# Substitutions in a minibinder against a Eubacteriales glutaredoxin

This site asks a binder to cover nonpolar atoms while accommodating positive charge. A proline, a tyrosine and an isoleucine lie beside three arginines on a largely helical surface, and arginine is itself a mixed partner, with a hydrocarbon stem and a charged tip. The target is a glutaredoxin from Eubacteriales, and the binder is an 81-residue minibinder. Every structure and binding effect described here is a computational prediction, with no measurement behind it.

Target sequence: MSKNVLIYTFETCPYCIRAKRLLSRNNIEFQEVDITNDEDKLNDLEKKTGVGTVPQIFVDGNFIGGCDDLYELYRNKEFPKVFGE

Starting binder: SYLEKQIGQAAKHFEDLMMDIKDPEKRRAALEEAKRLKEGGDYRALLVAMSEVIEKNFPKSLYGKLILPMIAELLKAVDAQ

Backbone model:
Amino acid sequence: MSKNVLIYTFETCPYCIRAKRLLSRNNIEFQEVDITNDEDKLNDLEKKTGVGTVPQIFVDGNFIGGCDDLYELYRNKEFPKVFGE
Amino acid sequence: SYLEKQIGQAAKHFEDLMMDIKDPEKRRAALEEAKRLKEGGDYRALLVAMSEVIEKNFPKSLYGKLILPMIAELLKAVDAQ
Repeated sequence: MSKNVLIYTFETCPYCIRAKRLLSRNNIEFQEVDITNDEDKLNDLEKKTGVGTVPQIFVDGNFIGGCDDLYELYRNKEFPKVFGE
Repeated sequence: SYLEKQIGQAAKHFEDLMMDIKDPEKRRAALEEAKRLKEGGDYRALLVAMSEVIEKNFPKSLYGKLILPMIAELLKAVDAQ
């Protein structure tokens, strides 16, 4: 049973594209929430995570970070542990 | 330096986009040329080479269209030094 992966993005964000491409290349299904013009949601995310930028990636509701954090997990071969792949 | 860090970030996006080149030899050649220029410290040539490869191979790519302005800004910064 796969984990529930959610990524918050802006439409014109190269780091968001890079993160999604890494997830897709590793066959990790995810739901994308485009918050480009949703200032209230970005503020809510910042209060929750301490991070005011995109992308913001959650697995089963747990914040795991942004694009650089995702690549760090990948380099350290932690994708099976984090995503169940 | 700050400028070198920004050039490094643009290179990371370039490297990721190069994964869309289907021909392994063509992909490898693009990546090796960029690596050679970066390691040699020829940042102007690196930025120009990356831009030319993106324009030639990915003219309609959304990702490519987002990277190109980043490279253009960095070229201006390099030329201002």

On the binder's helix 1, Gln9 hydrogen-bonds to target Tyr15, and His13 lies against target Pro14, Tyr15 and Arg18. Binder Asp16 forms salt bridges with target Arg21 and Arg25, and binder Asp20 forms another with Arg21. From helix 4, Tyr63 covers target Pro14, Ile17 and Arg21, Leu66 meets target Thr12, and Met70 touches Pro14.

All substitutions are in the binder. Each step is made on, and compared with, the baseline, meaning the best design so far.

## Step 1: K12V

K12V is predicted to be favorable for binding. On helix 1, Lys12 only grazes target Arg18, whereas valine rests against it. Removing a positive charge beside an arginine plausibly relieves repulsion, and the short nonpolar side chain offers a surface to lean on. The gain comes even though binder Gln9 loses its hydrogen bond and packing with target Tyr15. Val12 enters the baseline.

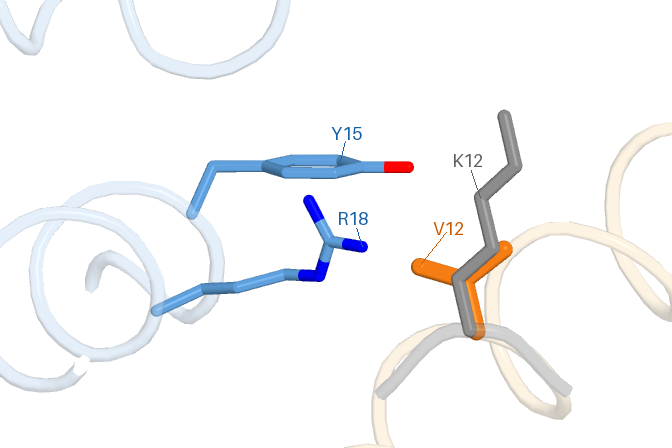
K12V near target Tyr15 and Arg18, with the old side chain in gray, the new one in orange and target residues in blue. Each close-up shows one of several predicted models, with close polar atoms joined by dashes; the description keeps to bonds found in a majority of the models.

## Step 2: V12Q/H13V

The modelled interaction between the target and the V12Q/H13V variant suffers badly. No reliable bound arrangement emerges, so the new contacts cannot be read. In the baseline, Val12 meets target Arg18 while the His13 ring spans target Pro14, Tyr15 and Arg18. Valine may be too short to replace that ring, but its effect cannot be separated from that of Gln12. The baseline stays.

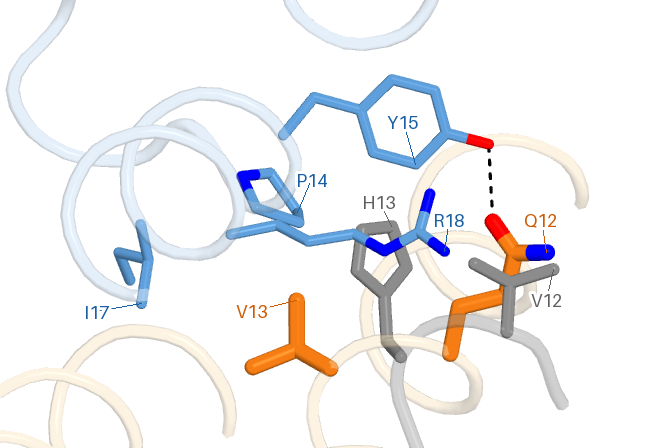
V12Q/H13V with target Pro14, Tyr15, Ile17 and Arg18.

## Step 3: Y63T/L66S

Under Y63T/L66S, the interface is expected to become much weaker, and the binder's placement turns uncertain. Both helix 4 residues shrink to small hydroxyl-bearing side chains. Threonine probably cannot cover target Pro14, Ile17 and Arg21 as tyrosine does, and serine offers target Thr12 less surface than leucine. Either loss could be responsible, and neither substitution is kept.

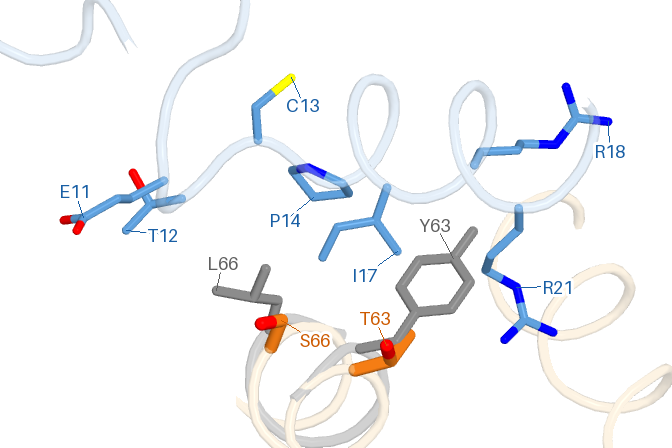
Y63T/L66S laid onto the earlier design's pose, with target Glu11 through Pro14, Ile17, Arg18 and Arg21.

## Step 4: V12D/L66R

As I read the prediction, V12D/L66R is a large loss for binding. The model finds no convincing way to dock it. Two nonpolar contacts, Val12 with target Arg18 and Leu66 with target Thr12, are handed to charged residues. Aspartate could complement the arginine, while a long cation at position 66 may sit poorly near this positive surface. This pair alone cannot assign blame, and it is set aside.

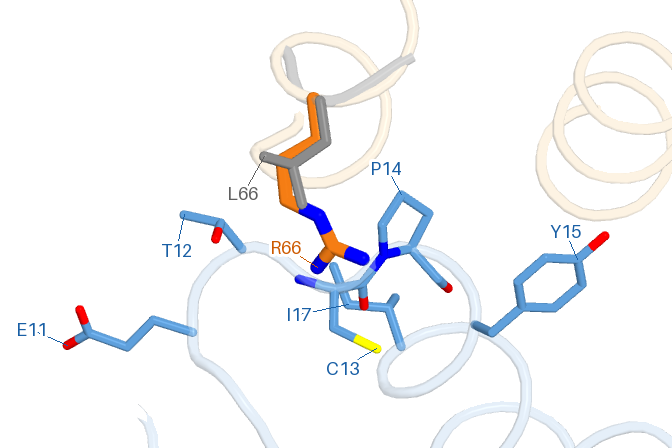
L66R laid onto the earlier design's pose, with target Glu11 through Tyr15 and Ile17.

## Step 5: M70W

With M70W, the binder is predicted to hold the target less strongly. Met70 on helix 4 touches target Pro14, but tryptophan makes no lasting contact with the target. The rigid indole may be unable to follow the path of the flexible methionine. Elsewhere, binder Asp16 gains a salt bridge to target Arg18 and binder Leu66 reaches target Ile17, yet these additions do not compensate. Met70 remains.

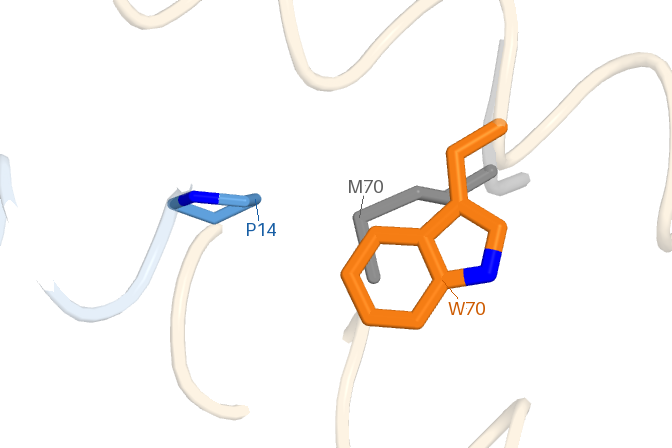
M70W beside target Pro14.

## Step 6: Q9L/D20E

Q9L/D20E is computed to be strongly unfavorable for binding. It leaves no trustworthy complex to inspect. In the baseline, Gln9 hardly reaches target Tyr15, while Asp20 pairs with target Arg21. Leucine removes the option of a side-chain hydrogen bond, and glutamate keeps the charge but moves it one carbon farther out. A misplaced salt bridge is one possible cause, though it is not isolated here. The baseline is unchanged.

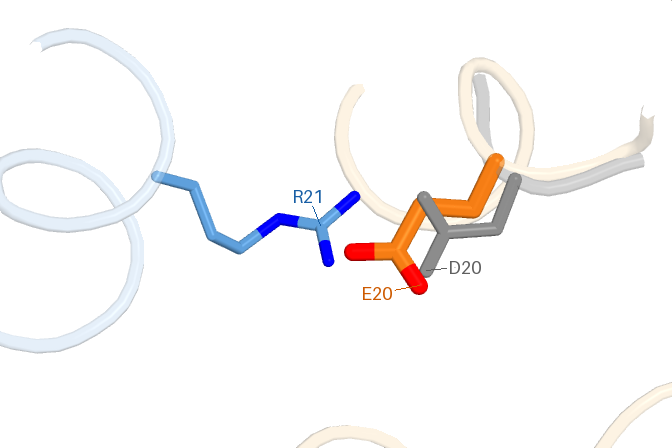
D20E laid onto the earlier design's pose, with target Arg21.

## Step 7: H13F/M19Q

The predicted interaction between the target and the H13F/M19Q variant benefits. Phe13 lies against the same target residues as histidine: Pro14, Tyr15 and Arg18. A larger, less polar ring could suit this patch, since aromatic faces pack well against proline, tyrosine and arginine. Farther along helix 1, Met19 has no persistent target contact, and Gln19 just brushes target Arg21. The contacts make Phe13 the more tempting explanation, but the credit belongs to the pair. Both join the baseline.

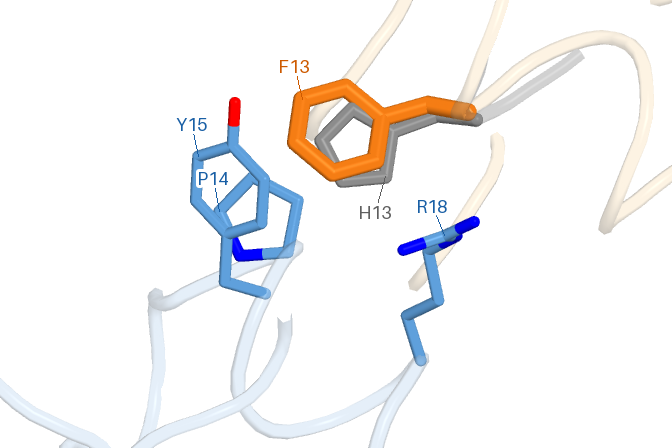
H13F against target Pro14, Tyr15 and Arg18.

## Step 8: Q9D

Under Q9D, the modelled interface becomes neither appreciably stronger nor weaker. Aspartate hydrogen-bonds to target Tyr15, which Gln9 only skims. A carboxylate is a good hydrogen-bond acceptor, but it also gives up bonds to water on binding, which may cancel the benefit. The baseline keeps Gln9.

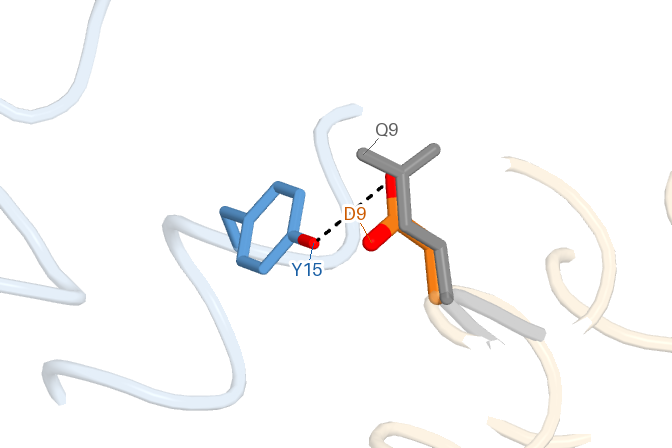
Q9D beside target Tyr15.

## Step 9: Q9I/D20W

I read Q9I/D20W as a severe predicted loss for binding. The variant has no well-defined position on the target. Isoleucine replaces a marginal polar contact with target Tyr15, and tryptophan removes the charge that pairs with target Arg21 while adding considerable bulk. As in step 6, a nonpolar residue at position 9 accompanies the change at position 20, so the two effects remain entangled. Neither is carried forward.

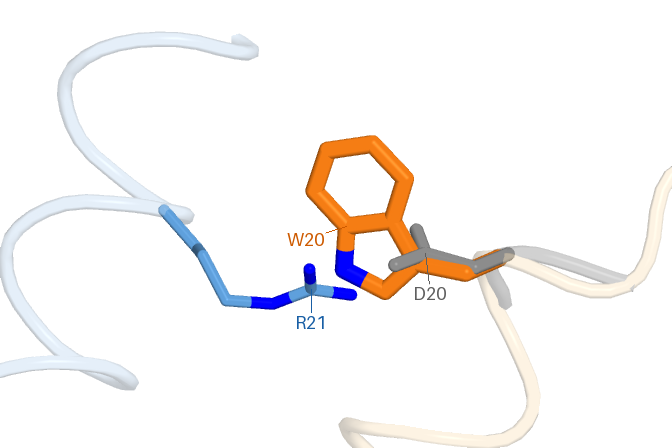
D20W laid onto the earlier design's pose, with target Arg21.

## Step 10: G64A

If the binder is edited by G64A, it is expected to bind about as strongly as before. This helix 4 position neighbors binder Tyr63, but neither glycine nor alanine maintains contact with the target. Alanine generally favors a helix more than glycine does, though no binding advantage appears here. Gly64 stays.

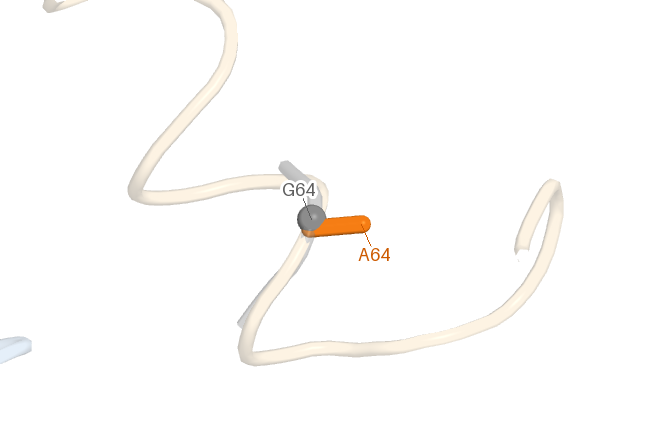
G64A, with no target residue close enough to be drawn.

## Step 11: Y63W

Y63W is predicted to be highly unfavorable for binding. With this single substitution, the model can no longer place the binder with confidence. Tyr63 fits against target Pro14, Ile17 and Arg21, and tryptophan preserves aromatic character while widening the ring and removing the hydroxyl. I infer that this position needs a particular shape or polar group, and that aromaticity alone is insufficient. Tyr63 is retained.

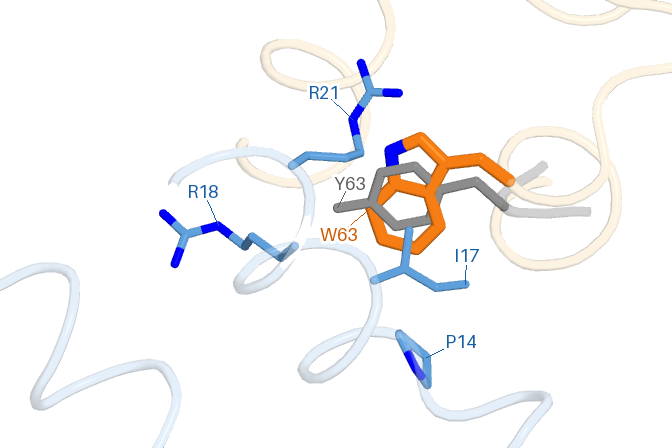
Y63W with target Pro14, Ile17, Arg18 and Arg21.

## Step 12: L17Q

The computed interaction between the target and the L17Q variant suffers greatly. Leucine and glutamine at this helix 1 position both make only glancing contact with target Arg21, so the contacts do not explain the result. Leu17 may help support the binder's own fold, a role that a polar amide would fill poorly. It stays in the baseline.

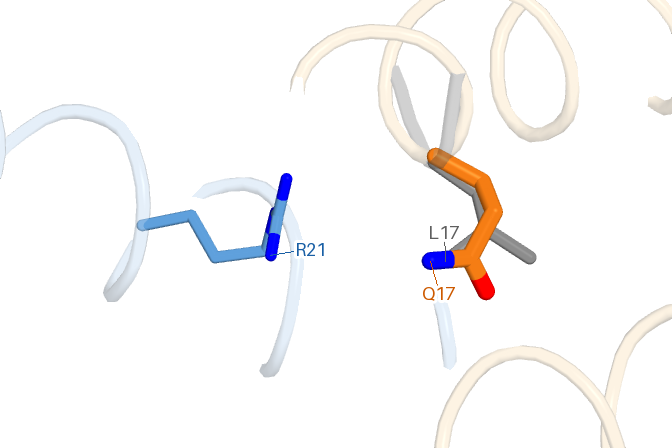
L17Q near target Arg21.

## Step 13: Q9D/V12D

Under Q9D/V12D, the interface is predicted to become stronger. Asp9 goes beyond the faint contact of glutamine, both hydrogen-bonding to target Tyr15 and packing against it. Asp12 rests on target Arg18 as valine does. No salt bridge appears there, although negative charge near the arginine may still help.

Q9D alone is neutral on this same baseline in step 8, so adding Asp12 makes the difference, either by itself or in cooperation with Asp9. This also shifts suspicion in step 4 toward Arg66, though that background differs. Both aspartates enter the baseline.

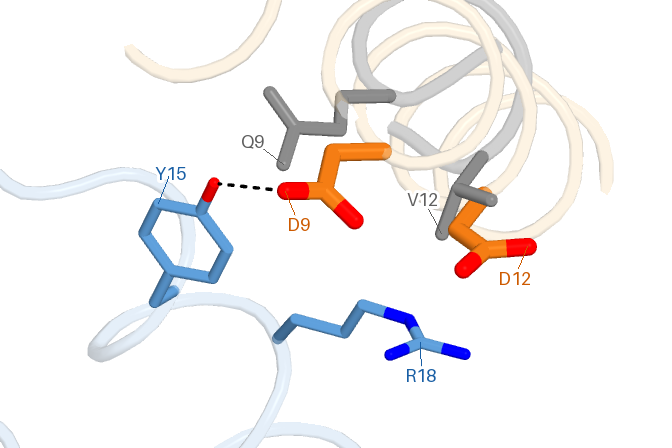
Q9D/V12D with target Tyr15 and Arg18.

## Step 14: F13K/D20Q

The way I see the prediction, F13K/D20Q is a major loss for binding. No dependable docking is found. Lysine takes the ring away from target Pro14, Tyr15 and Arg18 and brings a positive charge to that patch. Glutamine removes the anion that pairs with target Arg21. Both changes make the binder less negative opposite an arginine-rich face, and either could be damaging. The baseline stands.

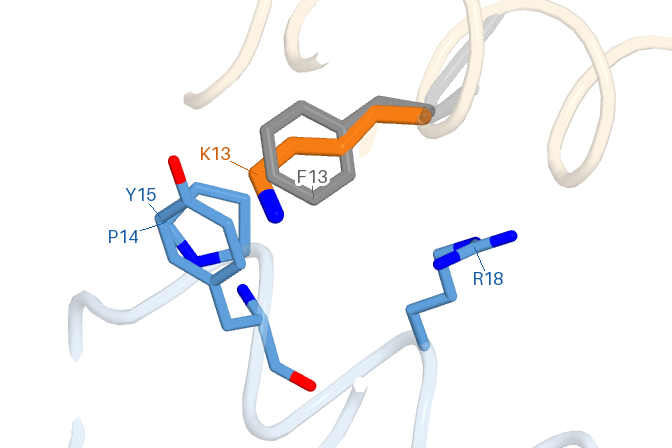
F13K laid onto the earlier design's pose, with target Pro14, Tyr15 and Arg18.

## Step 15: L66Q

Edited by L66Q, the binder is expected to bind roughly as strongly as the baseline. Glutamine keeps leucine's contact with target Thr12, reaches target Ile17 and hydrogen-bonds to the backbone of target Glu11 and Cys13. The exposed backbone here can evidently accept a polar partner in the model, but the cost of desolvating the amide may offset the new bonds. Leu66 is kept.

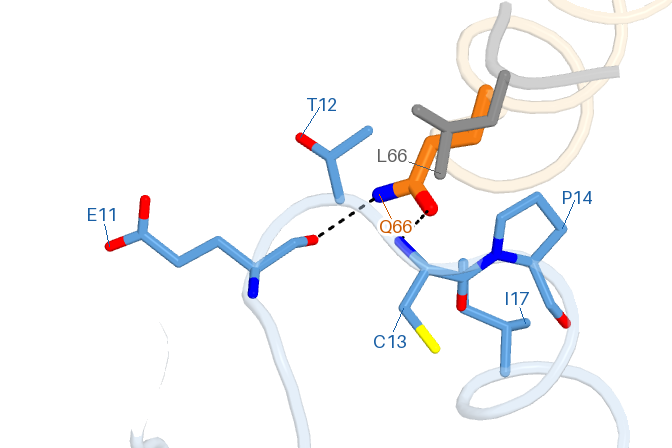
L66Q with target Glu11 through Pro14 and Ile17.

## Step 16: D16S/Y63F

D16S/Y63F is computed to be very unfavorable for binding. The bound geometry becomes unreliable. In the baseline, Asp16 packs against target Arg18 and Arg21, forms salt bridges with Arg21 and Arg25, and shares a backbone hydrogen bond with Arg21. Serine cannot supply the charge. Tyr63, which by now also touches target Arg18, loses only its hydroxyl. The lost salt bridges seem the likelier cause, but the hydroxyl is not tested separately. Both substitutions are dropped.

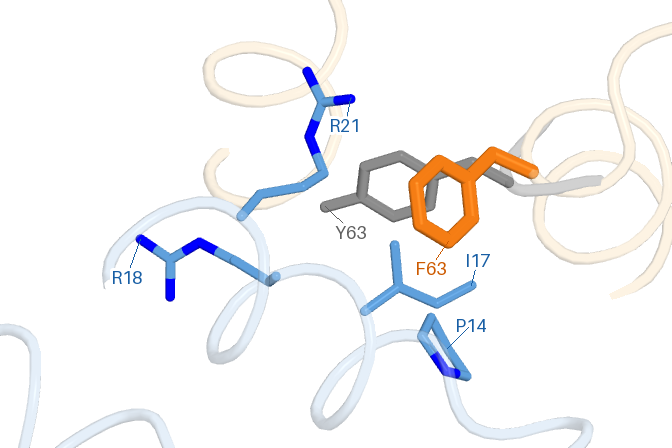
Y63F laid onto the earlier design's pose, with target Pro14, Ile17, Arg18 and Arg21.

## Step 17: D16E

The modelled interaction between the target and the D16E variant suffers sharply. Glutamate keeps the salt bridges to target Arg21 and Arg25 and adds one to target Arg18, and binder Asp12 gains a backbone hydrogen bond with Arg18. However, residue 16 no longer packs against Arg18, and binder Tyr63 loses contact with both Arg18 and Arg21. The longer acid may draw the arginines out of their packed arrangement, at a cost that extra polar bonds do not repay. Asp16 remains.

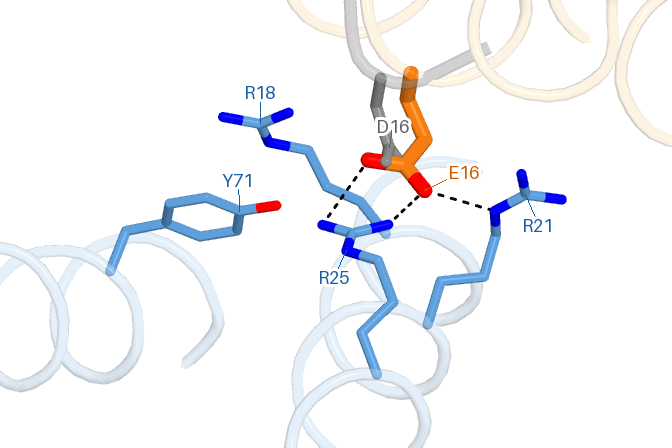
D16E with target Arg18, Arg21, Arg25 and Tyr71.

## Step 18: F13Y/L66I

Under F13Y/L66I, the predicted interface becomes much weaker. Tyr13 still meets target Pro14 and Tyr15 but loses Arg18, while Ile66 preserves the contact with target Thr12. Binder Asp12 gains a hydrogen bond to Tyr15, yet binder Tyr63 comes away from Pro14 and Arg18. Either the added hydroxyl or the altered branching could disturb how the two helices sit on the target. Neither substitution is adopted.

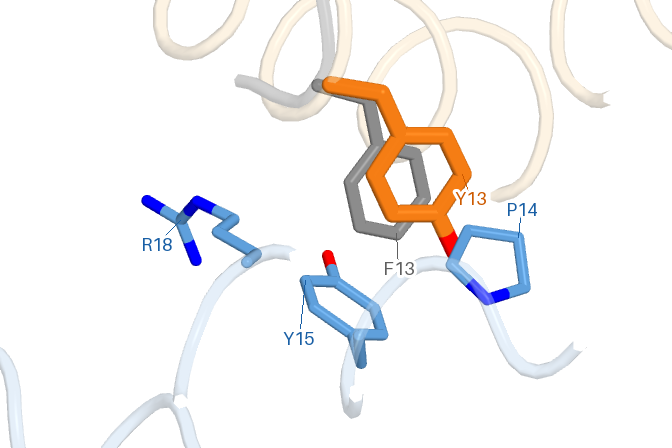
F13Y with target Pro14, Tyr15 and Arg18.

## What the target asks of a binder

The best design is the one from step 13, carrying Q9D/K12D/H13F/M19Q relative to the start. It is predicted to bind far better than the starting binder, and its modelled interface is confident.

Final binder: SYLEKQIGDAADFFEDLMQDIKDPEKRRAALEEAKRLKEGGDYRALLVAMSEVIEKNFPKSLYGKLILPMIAELLKAVDAQ

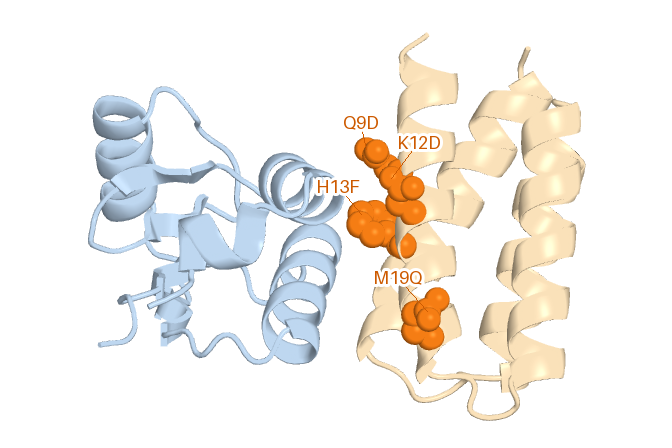
The whole final complex, with the target in pale blue, the binder in pale orange and the side chains that differ from the start as orange spheres.

The predictions favor two aromatic side chains packed among the target's rings and arginines. Binder Phe13 covers target Pro14, Tyr15 and Arg18, and binder Tyr63 covers Pro14, Ile17, Arg18 and Arg21. Tryptophan at position 63 fares badly on its own, and the other replacements of these two residues fare badly in pairs.

Along helix 1, the predictions favor short acids. Binder Asp9 and Asp12 together engage target Tyr15 and Arg18, Asp16 bridges Arg21 and Arg25, and Asp20 pairs with Arg21. Length matters at position 16, where even glutamate is costly. Every variant that replaces Asp20 does poorly, although each carries a second substitution.

Binder position 66 accepts leucine or glutamine against target Thr12. Leu17 and Met70 are worth keeping, though neither is among the final design's main contacts. The predictions argue against positive charge facing the arginines, against tryptophan at the positions tried, and against trading the packing around target Pro14, Arg18 and Arg21 for extra hydrogen bonds or salt bridges.